# A minibinder against a RES domain-containing protein

The target was a RES domain-containing protein from Pseudomonadota.

Target sequence: MIVLPALKTQAYRVHVPKWAFSPTSGAGAKEHGGRLNRPGVAALYLSLDDQTALAEYKQLSALMPPGLIVSYTINVTQLVDFRNGYSMQWDSLWQELYCDWRKLWFDERIEPPCWLLGDMALAQGAKGVLFPSLANPSGMNLVLYTDNLAESDLLEAYDPRGDLPHDARSWQ

Starting binder sequence: MTIQEKFLEKLKEVGLPYIISGNHVGVIISEIPEEDIDKFKKIYKELMKEYANSDLFDEEYNY

Backbone model:
Amino acid sequence: MIVLPALKTQAYRVHVPKWAFSPTSGAGAKEHGGRLNRPGVAALYLSLDDQTALAEYKQLSALMPPGLIVSYTINVTQLVDFRNGYSMQWDSLWQELYCDWRKLWFDERIEPPCWLLGDMALAQGAKGVLFPSLANPSGMNLVLYTDNLAESDLLEAYDPRGDLPHDARSWQ
Amino acid sequence: MTIQEKFLEKLKEVGLPYIISGNHVGVIISEIPEEDIDKFKKIYKELMKEYANSDLFDEEYNY
């Protein structure tokens, strides 16, 4: 497993306005699971550029509403570095990363094999995973295990004017 | 005209920043000028009335 010791960057995530009031929370993924986390594990899924974030958002449904993009300042240590994709130096299970985890879990009630990759990352003490986007070729994603961030780590929504919603009804 | 096309048209009329991925439009909230944020909120609220109670505002999208 390749580890990146530190990452200082900007990141992006598309939010609907109803839920943009808690932009650093991993609670949604904790409740429902994600590509690299089973339910019960808090996680926040980000992209390293705005185009990638929008591409990931629109893949959920052709009917997704226009996206509100939140930018983030990231300064974290100890990430699994999958940016160059699968090679023989990785456990062969990493070939399962891009399985259709939503179909497997929500439609078929099968635990997706990609959840084991999240388990491996957590067992190594990683705070997240950098992985290529299929939604936007050349784009990169970052999942952060928000409960594992130390006080020295930084995950902050860039909102210097306080324009983001302050509760679920702020932009109604 | 789709809701994405309507949104894009309104953003262009006001001169607000946006990005496009295929037929979808996104706006980085922190890039909206301070003097335009209330105008943007009005545009967005008008366009999103039909989505206000929609299950499409699902928090479950985790790549």

All structures were modelled, and each mutation's effect on binding was computed rather than measured.

## The binder's helices and loops

The first candidate put threonine in place of Ile3, arginine in place of Ile32, isoleucine in place of Tyr51 and methionine in place of Glu60. Predicted binding was greatly reduced. The original residues had engaged the target's Pro66, Arg161, Pro65, His32 and Arg102. The candidate could not be placed reliably on the target, so no particular contact could be blamed, and the starting design remained the reference.

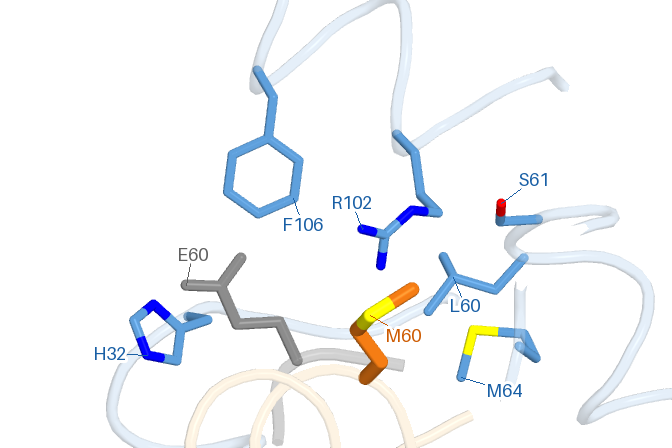
Methionine in place of Glu60, overlaid on the earlier pose near target His32 and Arg102, with the old side chain gray, the new one orange and target residues blue. These views use one predicted model apiece and draw its polar contacts as dashes; a bond that most other predictions lack is treated as absent in the text.

Asparagine in place of Gln4, in the first helix, was predicted to strengthen binding. Both amides hydrogen-bonded to the backbone of target Met64 and rested against Pro66. The gain appeared nearby, where binder His24 now packed against target Met64 and hydrogen-bonded to its backbone and that of Ala62. The shorter side chain may have let this region settle closer, outweighing small losses at the binder's tail. This candidate became the reference.

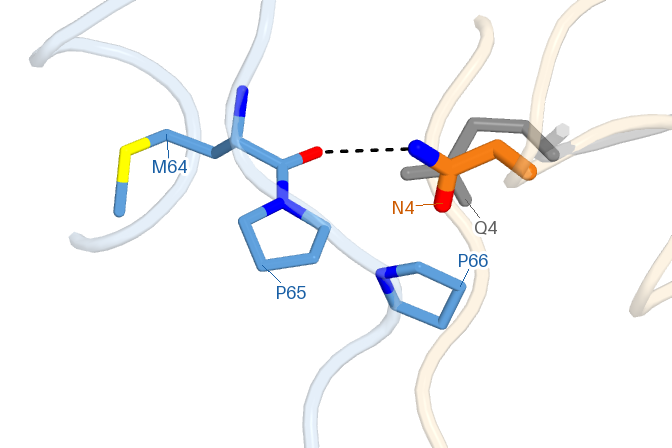
Asparagine in place of Gln4, beside target Met64, Pro65 and Pro66.

## The first strand

With methionine in place of Ile19, the modelled interaction got weaker. Either residue lay against target Asp50, Gln51, Leu54 and Ile69, but binder Ile29 lost its packing on target Leu68, and binder Ser30 its hydrogen bond to target Ser71. Branched isoleucine, which favors strands, may have supported this region better than flexible methionine. The mutation was dropped.

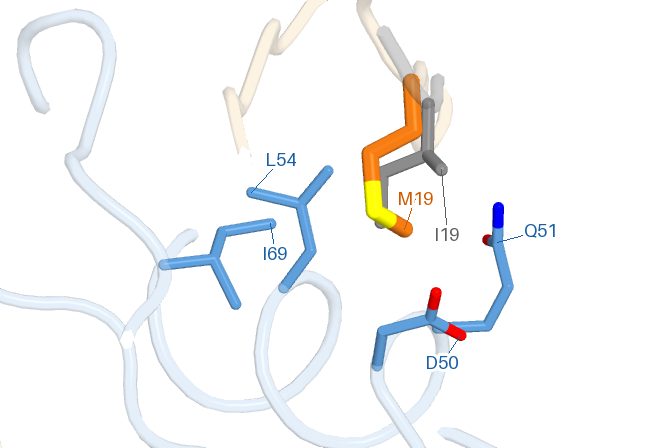
Methionine in place of Ile19, among target Asp50, Gln51, Leu54 and Ile69.

Lysine in place of Ile20 left predicted binding essentially unchanged. This position hydrogen-bonded to target Gln51 through its backbone, which lysine could do equally well. The side chain seemed to matter little, and the reference kept isoleucine.

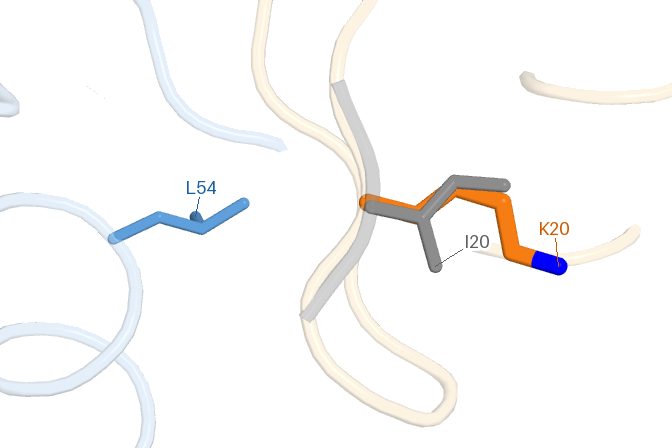
Lysine in place of Ile20, near target Leu54.

## The second strand, second helix and tail

Serine in place of Ile3, leucine in place of Val25, tryptophan in place of Tyr44 and methionine in place of Phe57 were together predicted to destabilize the complex. Serine scarcely reached target Pro66, although leucine now did. Tryptophan exchanged a hydrogen bond to the target's Pro66 backbone for one to Ser170, and methionine shifted from target Val16 and Pro65 to Pro17 and Lys18. Binder His24 also lost its hydrogen bond to target Met64. A disturbed fit around the target's Met64–Pro66 loop was a plausible cause, and none of the mutations was kept.

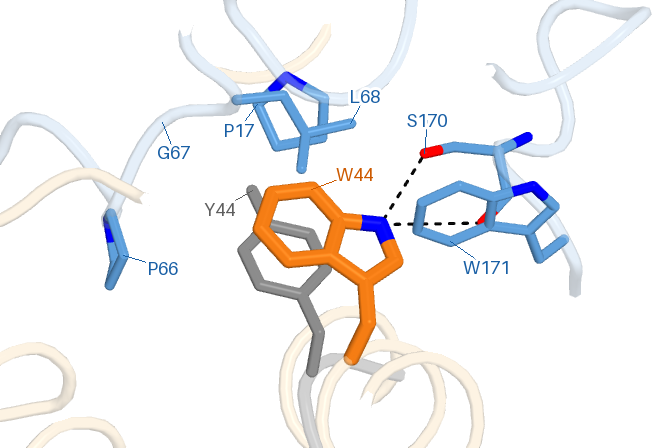
Tryptophan in place of Tyr44, with target Pro17, Pro66, Leu68, Ser170 and Trp171.

The next candidate carried lysine in place of Gly22, glutamate in place of Ile28, methionine in place of Glu34 and arginine in place of Lys45. Predicted binding was reduced, so the reference stood. Positions 22 and 34 gained no partners, while arginine added hydrogen bonds to the backbone of target Ser170 and Trp171. Glutamate bonded to target Ser71 but no longer touched Asp50, perhaps because like charges repel. Binder Ser21 also lost its hydrogen bonds to target Lys58.

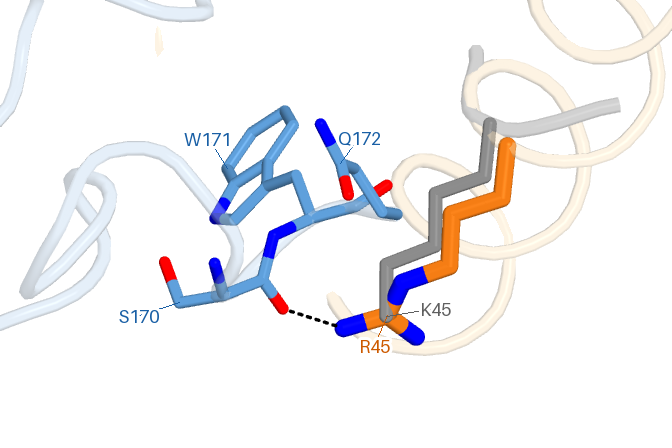
Arginine in place of Lys45, beside target Ser170, Trp171 and Gln172.

Lysine in place of Ile28, on its own, made no appreciable difference to predicted binding. It preserved the packing against target Asp50 and Ile69, reached Tyr12 and formed a salt bridge with Asp50. The cost of stripping water from those charges, or the lost bond between binder Ser30 and target Ser71, may have offset the gain. Isoleucine stayed.

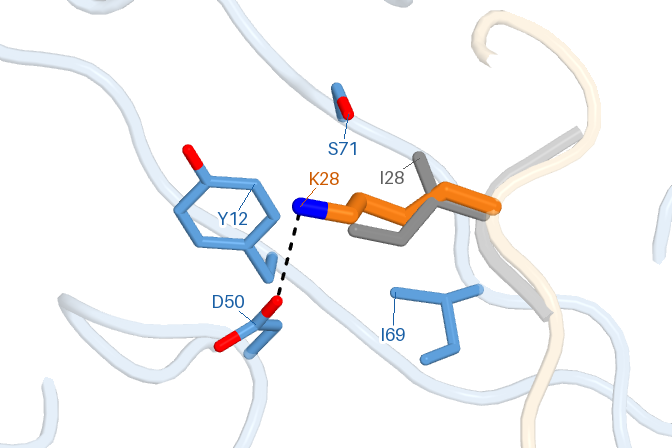
Lysine in place of Ile28, among target Tyr12, Asp50, Ile69 and Ser71.

The modelled interaction weakened with tyrosine in place of both Phe40 and Lys45, histidine in place of Glu59 and phenylalanine in place of Tyr63. Histidine gained a hydrogen bond to target His32, and the new Tyr45 touched target Trp171 and Gln172. However, binder residues 40 and 44 both lost contact with target Leu68. Phenylalanine kept tyrosine's packing but, lacking a hydroxyl, made no bond to target Ser47. These losses may have outweighed the gains, and the candidate was set aside.

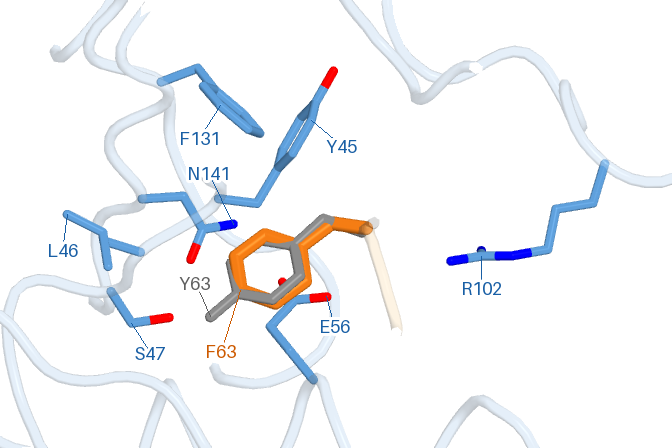
Phenylalanine in place of Tyr63, with target Tyr45, Leu46, Ser47, Glu56 and Asn141.

Methionine in place of Ile37, lysine in place of Glu59, glutamine in place of Tyr61 and glutamate in place of Tyr63 were jointly predicted to stabilize the complex. Methionine kept the contact with target Asp163, and lysine lay against target Leu60, where glutamate had only grazed Trp19 and His32. Glutamine traded ring packing on target Arg13 for a side-chain hydrogen bond to it. The terminal glutamate left tyrosine's site beside target Tyr45 and Leu46, forming salt bridges with Arg35 and Arg102 and a hydrogen bond to Trp101. Polar groups appeared to suit this arginine-rich surface, though no single mutation could be credited. All four entered the new reference.

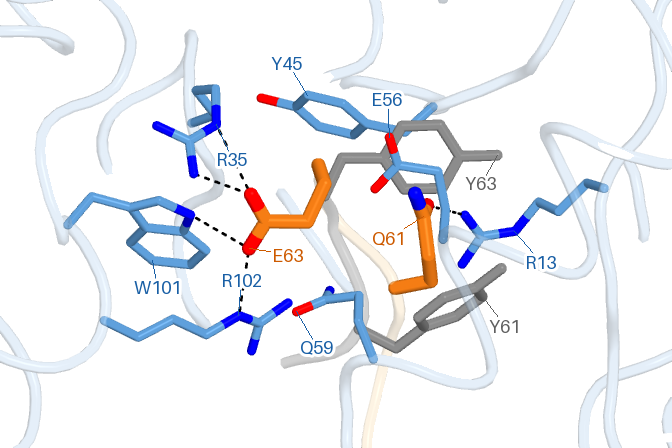
Glutamate in place of Tyr63 and glutamine in place of Tyr61, near target Arg13, Arg35, Trp101 and Arg102.

## The paired strands and their surroundings

Predicted binding fell sharply with tyrosine in place of His24, tryptophan in place of Phe40, isoleucine in place of Lys41 and methionine in place of Lys45. Tyrosine bonded to the backbone of target Ser61 and Ala62, but no longer to Met64. Positions 40 and 41 lost contact with target Trp171, which methionine retained. Binder Val25 and Val27 also lost their backbone hydrogen bonds to target Gly67, suggesting that the bulkier rings had pried the paired strands partly apart. The reference was retained.

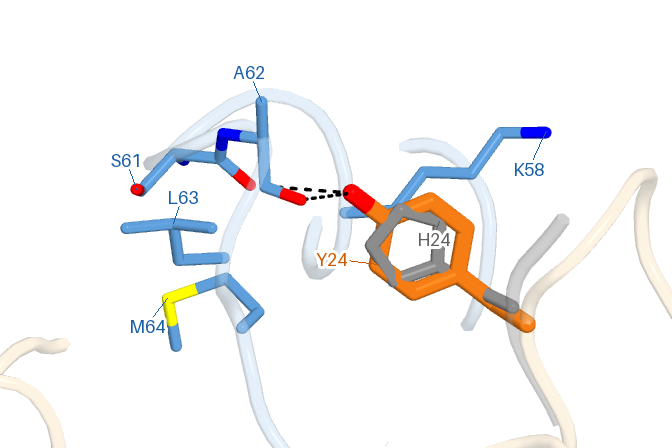
Tyrosine in place of His24, with target Lys58, Ser61, Ala62 and Met64.

Leucine in place of Ser21, glutamine in place of Val25, isoleucine in place of Val27 and glutamate in place of Asp58 were predicted to weaken binding greatly. Strand pairing survived, as did the salt bridge from position 58 to target Lys18. Leucine, however, gave up serine's hydrogen bonds to target Lys58, which glutamine now touched. It lay instead against target Asp50 and Ile69, while binder Ile19 lost Asp50 and Gln51. The first strand had apparently slipped out of position, and the mutations were discarded.

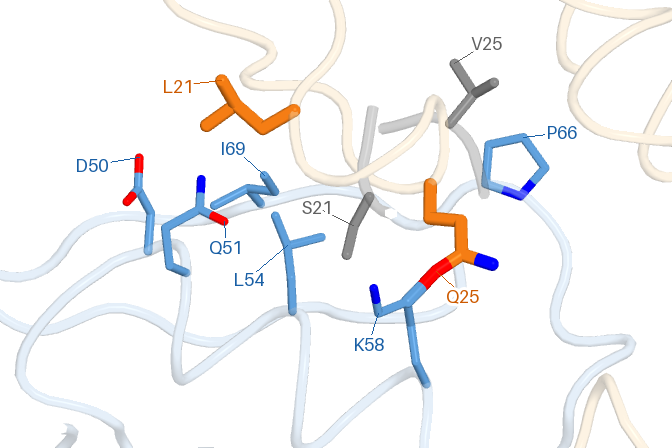
Leucine in place of Ser21 and glutamine in place of Val25, near target Asp50, Lys58 and Ile69, with the old binder overlaid on the new pose.

Lysine in place of Ile20, tried on the current reference, again had a neutral predicted effect. The backbone hydrogen bond to target Gln51 persisted, and the side chain found no partner. It was not adopted.

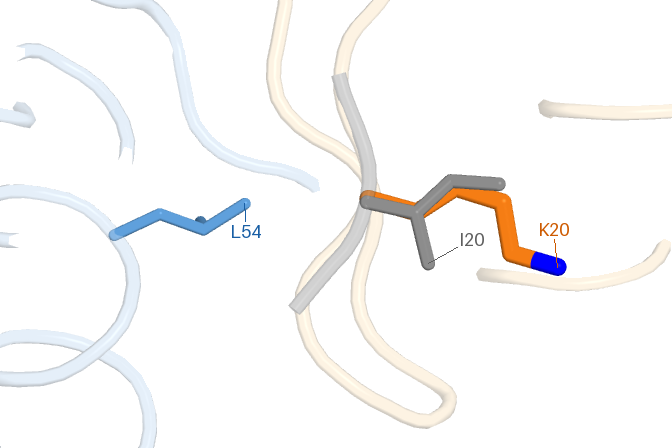
Lysine in place of Ile20, shown with target Leu54.

With glycine in place of Pro17, methionine in place of His24, glutamine in place of Gly26 and tyrosine in place of Glu63, the modelled interaction got much weaker. Position 17 had no lasting target contact either way, and tyrosine returned to its earlier site by target Ser47. Methionine could not reproduce histidine's hydrogen bonds, and binder Ile3 and Asn4 lost their respective links to target Pro66 and Met64. Glutamine reached target Gln51 and Leu54, but may have crowded a space that suited glycine. Nothing was carried forward.

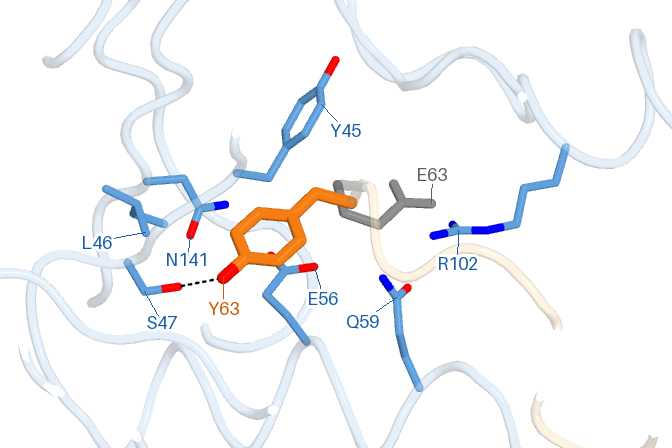
Tyrosine in place of Glu63, among target Tyr45, Leu46, Ser47, Glu56 and Asn141.

Threonine in place of Val27 was predicted to preserve binding. The backbone hydrogen bonds to target Gly67 and Ile69 remained, as might be expected of a residue with valine's branched shape. The reference kept valine.

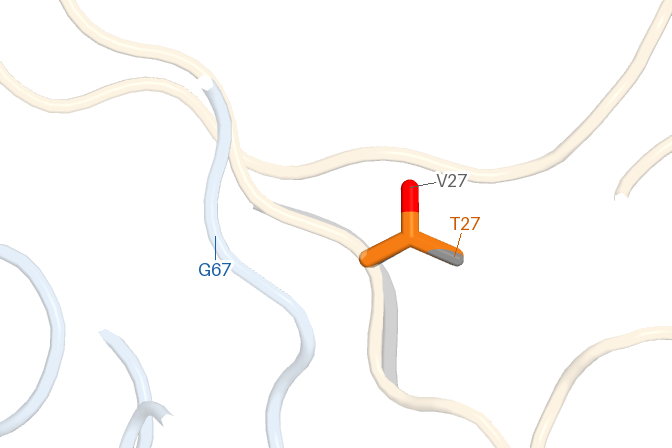
Threonine in place of Val27, beside target Gly67.

## The tail and the edge of the sheet

Tyrosine in place of Glu63, now alone, left predicted binding about the same. It exchanged the salt bridges to target Arg35 and Arg102 for packing on Tyr45, Leu46, Glu56 and Asn141 and a hydrogen bond to Ser47. The two arrangements seemed comparable, so position 63 by itself probably explained neither the earlier gain with glutamate nor the steep loss with tyrosine. Glutamate was retained.

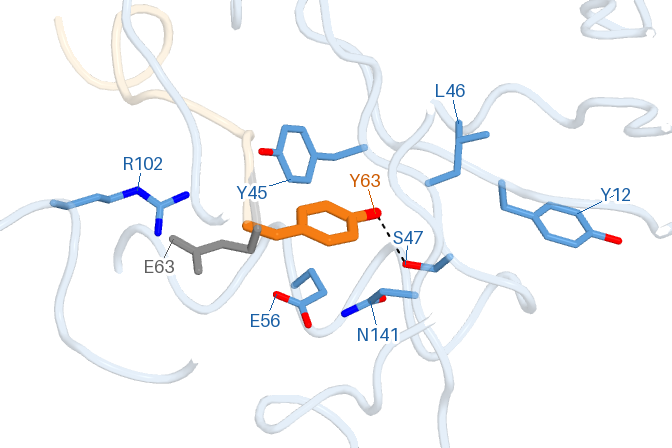
Tyrosine in place of Glu63, with target Tyr45, Leu46, Ser47, Arg102 and Asn141.

Phenylalanine in place of His24, glutamine in place of Glu34, leucine in place of Tyr51 and tyrosine in place of Glu60 together reduced predicted binding. Glutamine still touched target Arg161, and the new tyrosine packed on target Arg102 and Phe106. Phenylalanine and leucine kept their predecessors' packing but lost the hydrogen bonds to the backbone of target Ala62, Leu63 and Met64. Nonpolar contact alone may have been insufficient along this loop, and the reference stood.

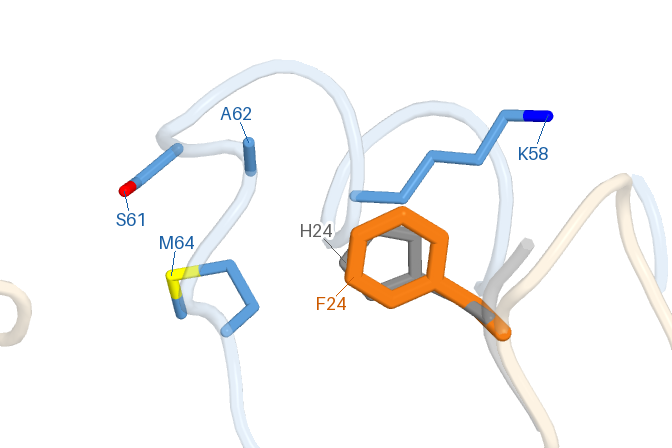
Phenylalanine in place of His24, near target Lys58, Ala62 and Met64.

## What the target asked of a binder

The best design by prediction differed from the start at Asn4, Met37, Lys59, Gln61 and Glu63.

Its sequence was: MTINEKFLEKLKEVGLPYIISGNHVGVIISEIPEEDMDKFKKIYKELMKEYANSDLFDKEQNE

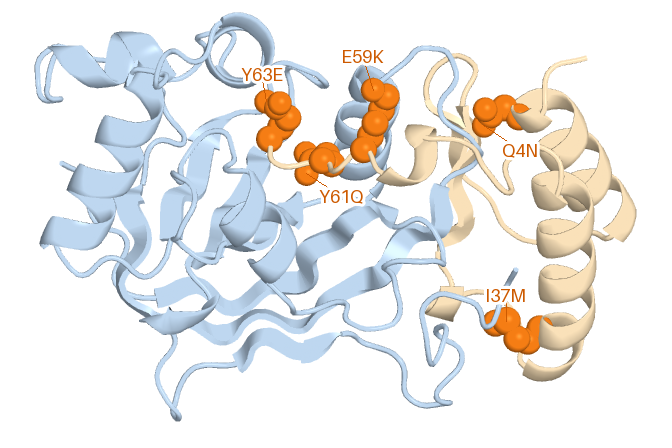
The whole final complex, with the target pale blue, the binder pale orange and the side chains that differ from the start as orange spheres.

The predictions favored a binder whose residues 25, 27 and 29 paired backbone to backbone with target Gly67 and Ile69, supported by branched Ile19 against target Leu54 and Ile69. Along the target's Ala62–Pro66 loop, they favored hydrogen-bond donors, namely the short Asn4 together with His24 and Tyr51, alongside nonpolar packing from Ile3, Phe7, Met48 and Phe57. Small, polar Ser21 held target Lys58, while aromatic Phe40 and Tyr44 covered target Leu68 and Trp171.

In the binder's tail, the favored combination included Lys59 and Gln61, with either glutamate or tyrosine at position 63. Lysine was tolerated at positions 20 and 28, and threonine at 27, without predicted benefit.

The predictions argued against methionine at position 19. Less certainly, because these mutations came only in groups, they argued against shrinking Ile3, replacing His24, enlarging Ser21, Gly26 or Phe40, and placing an acid at position 28 beside target Asp50.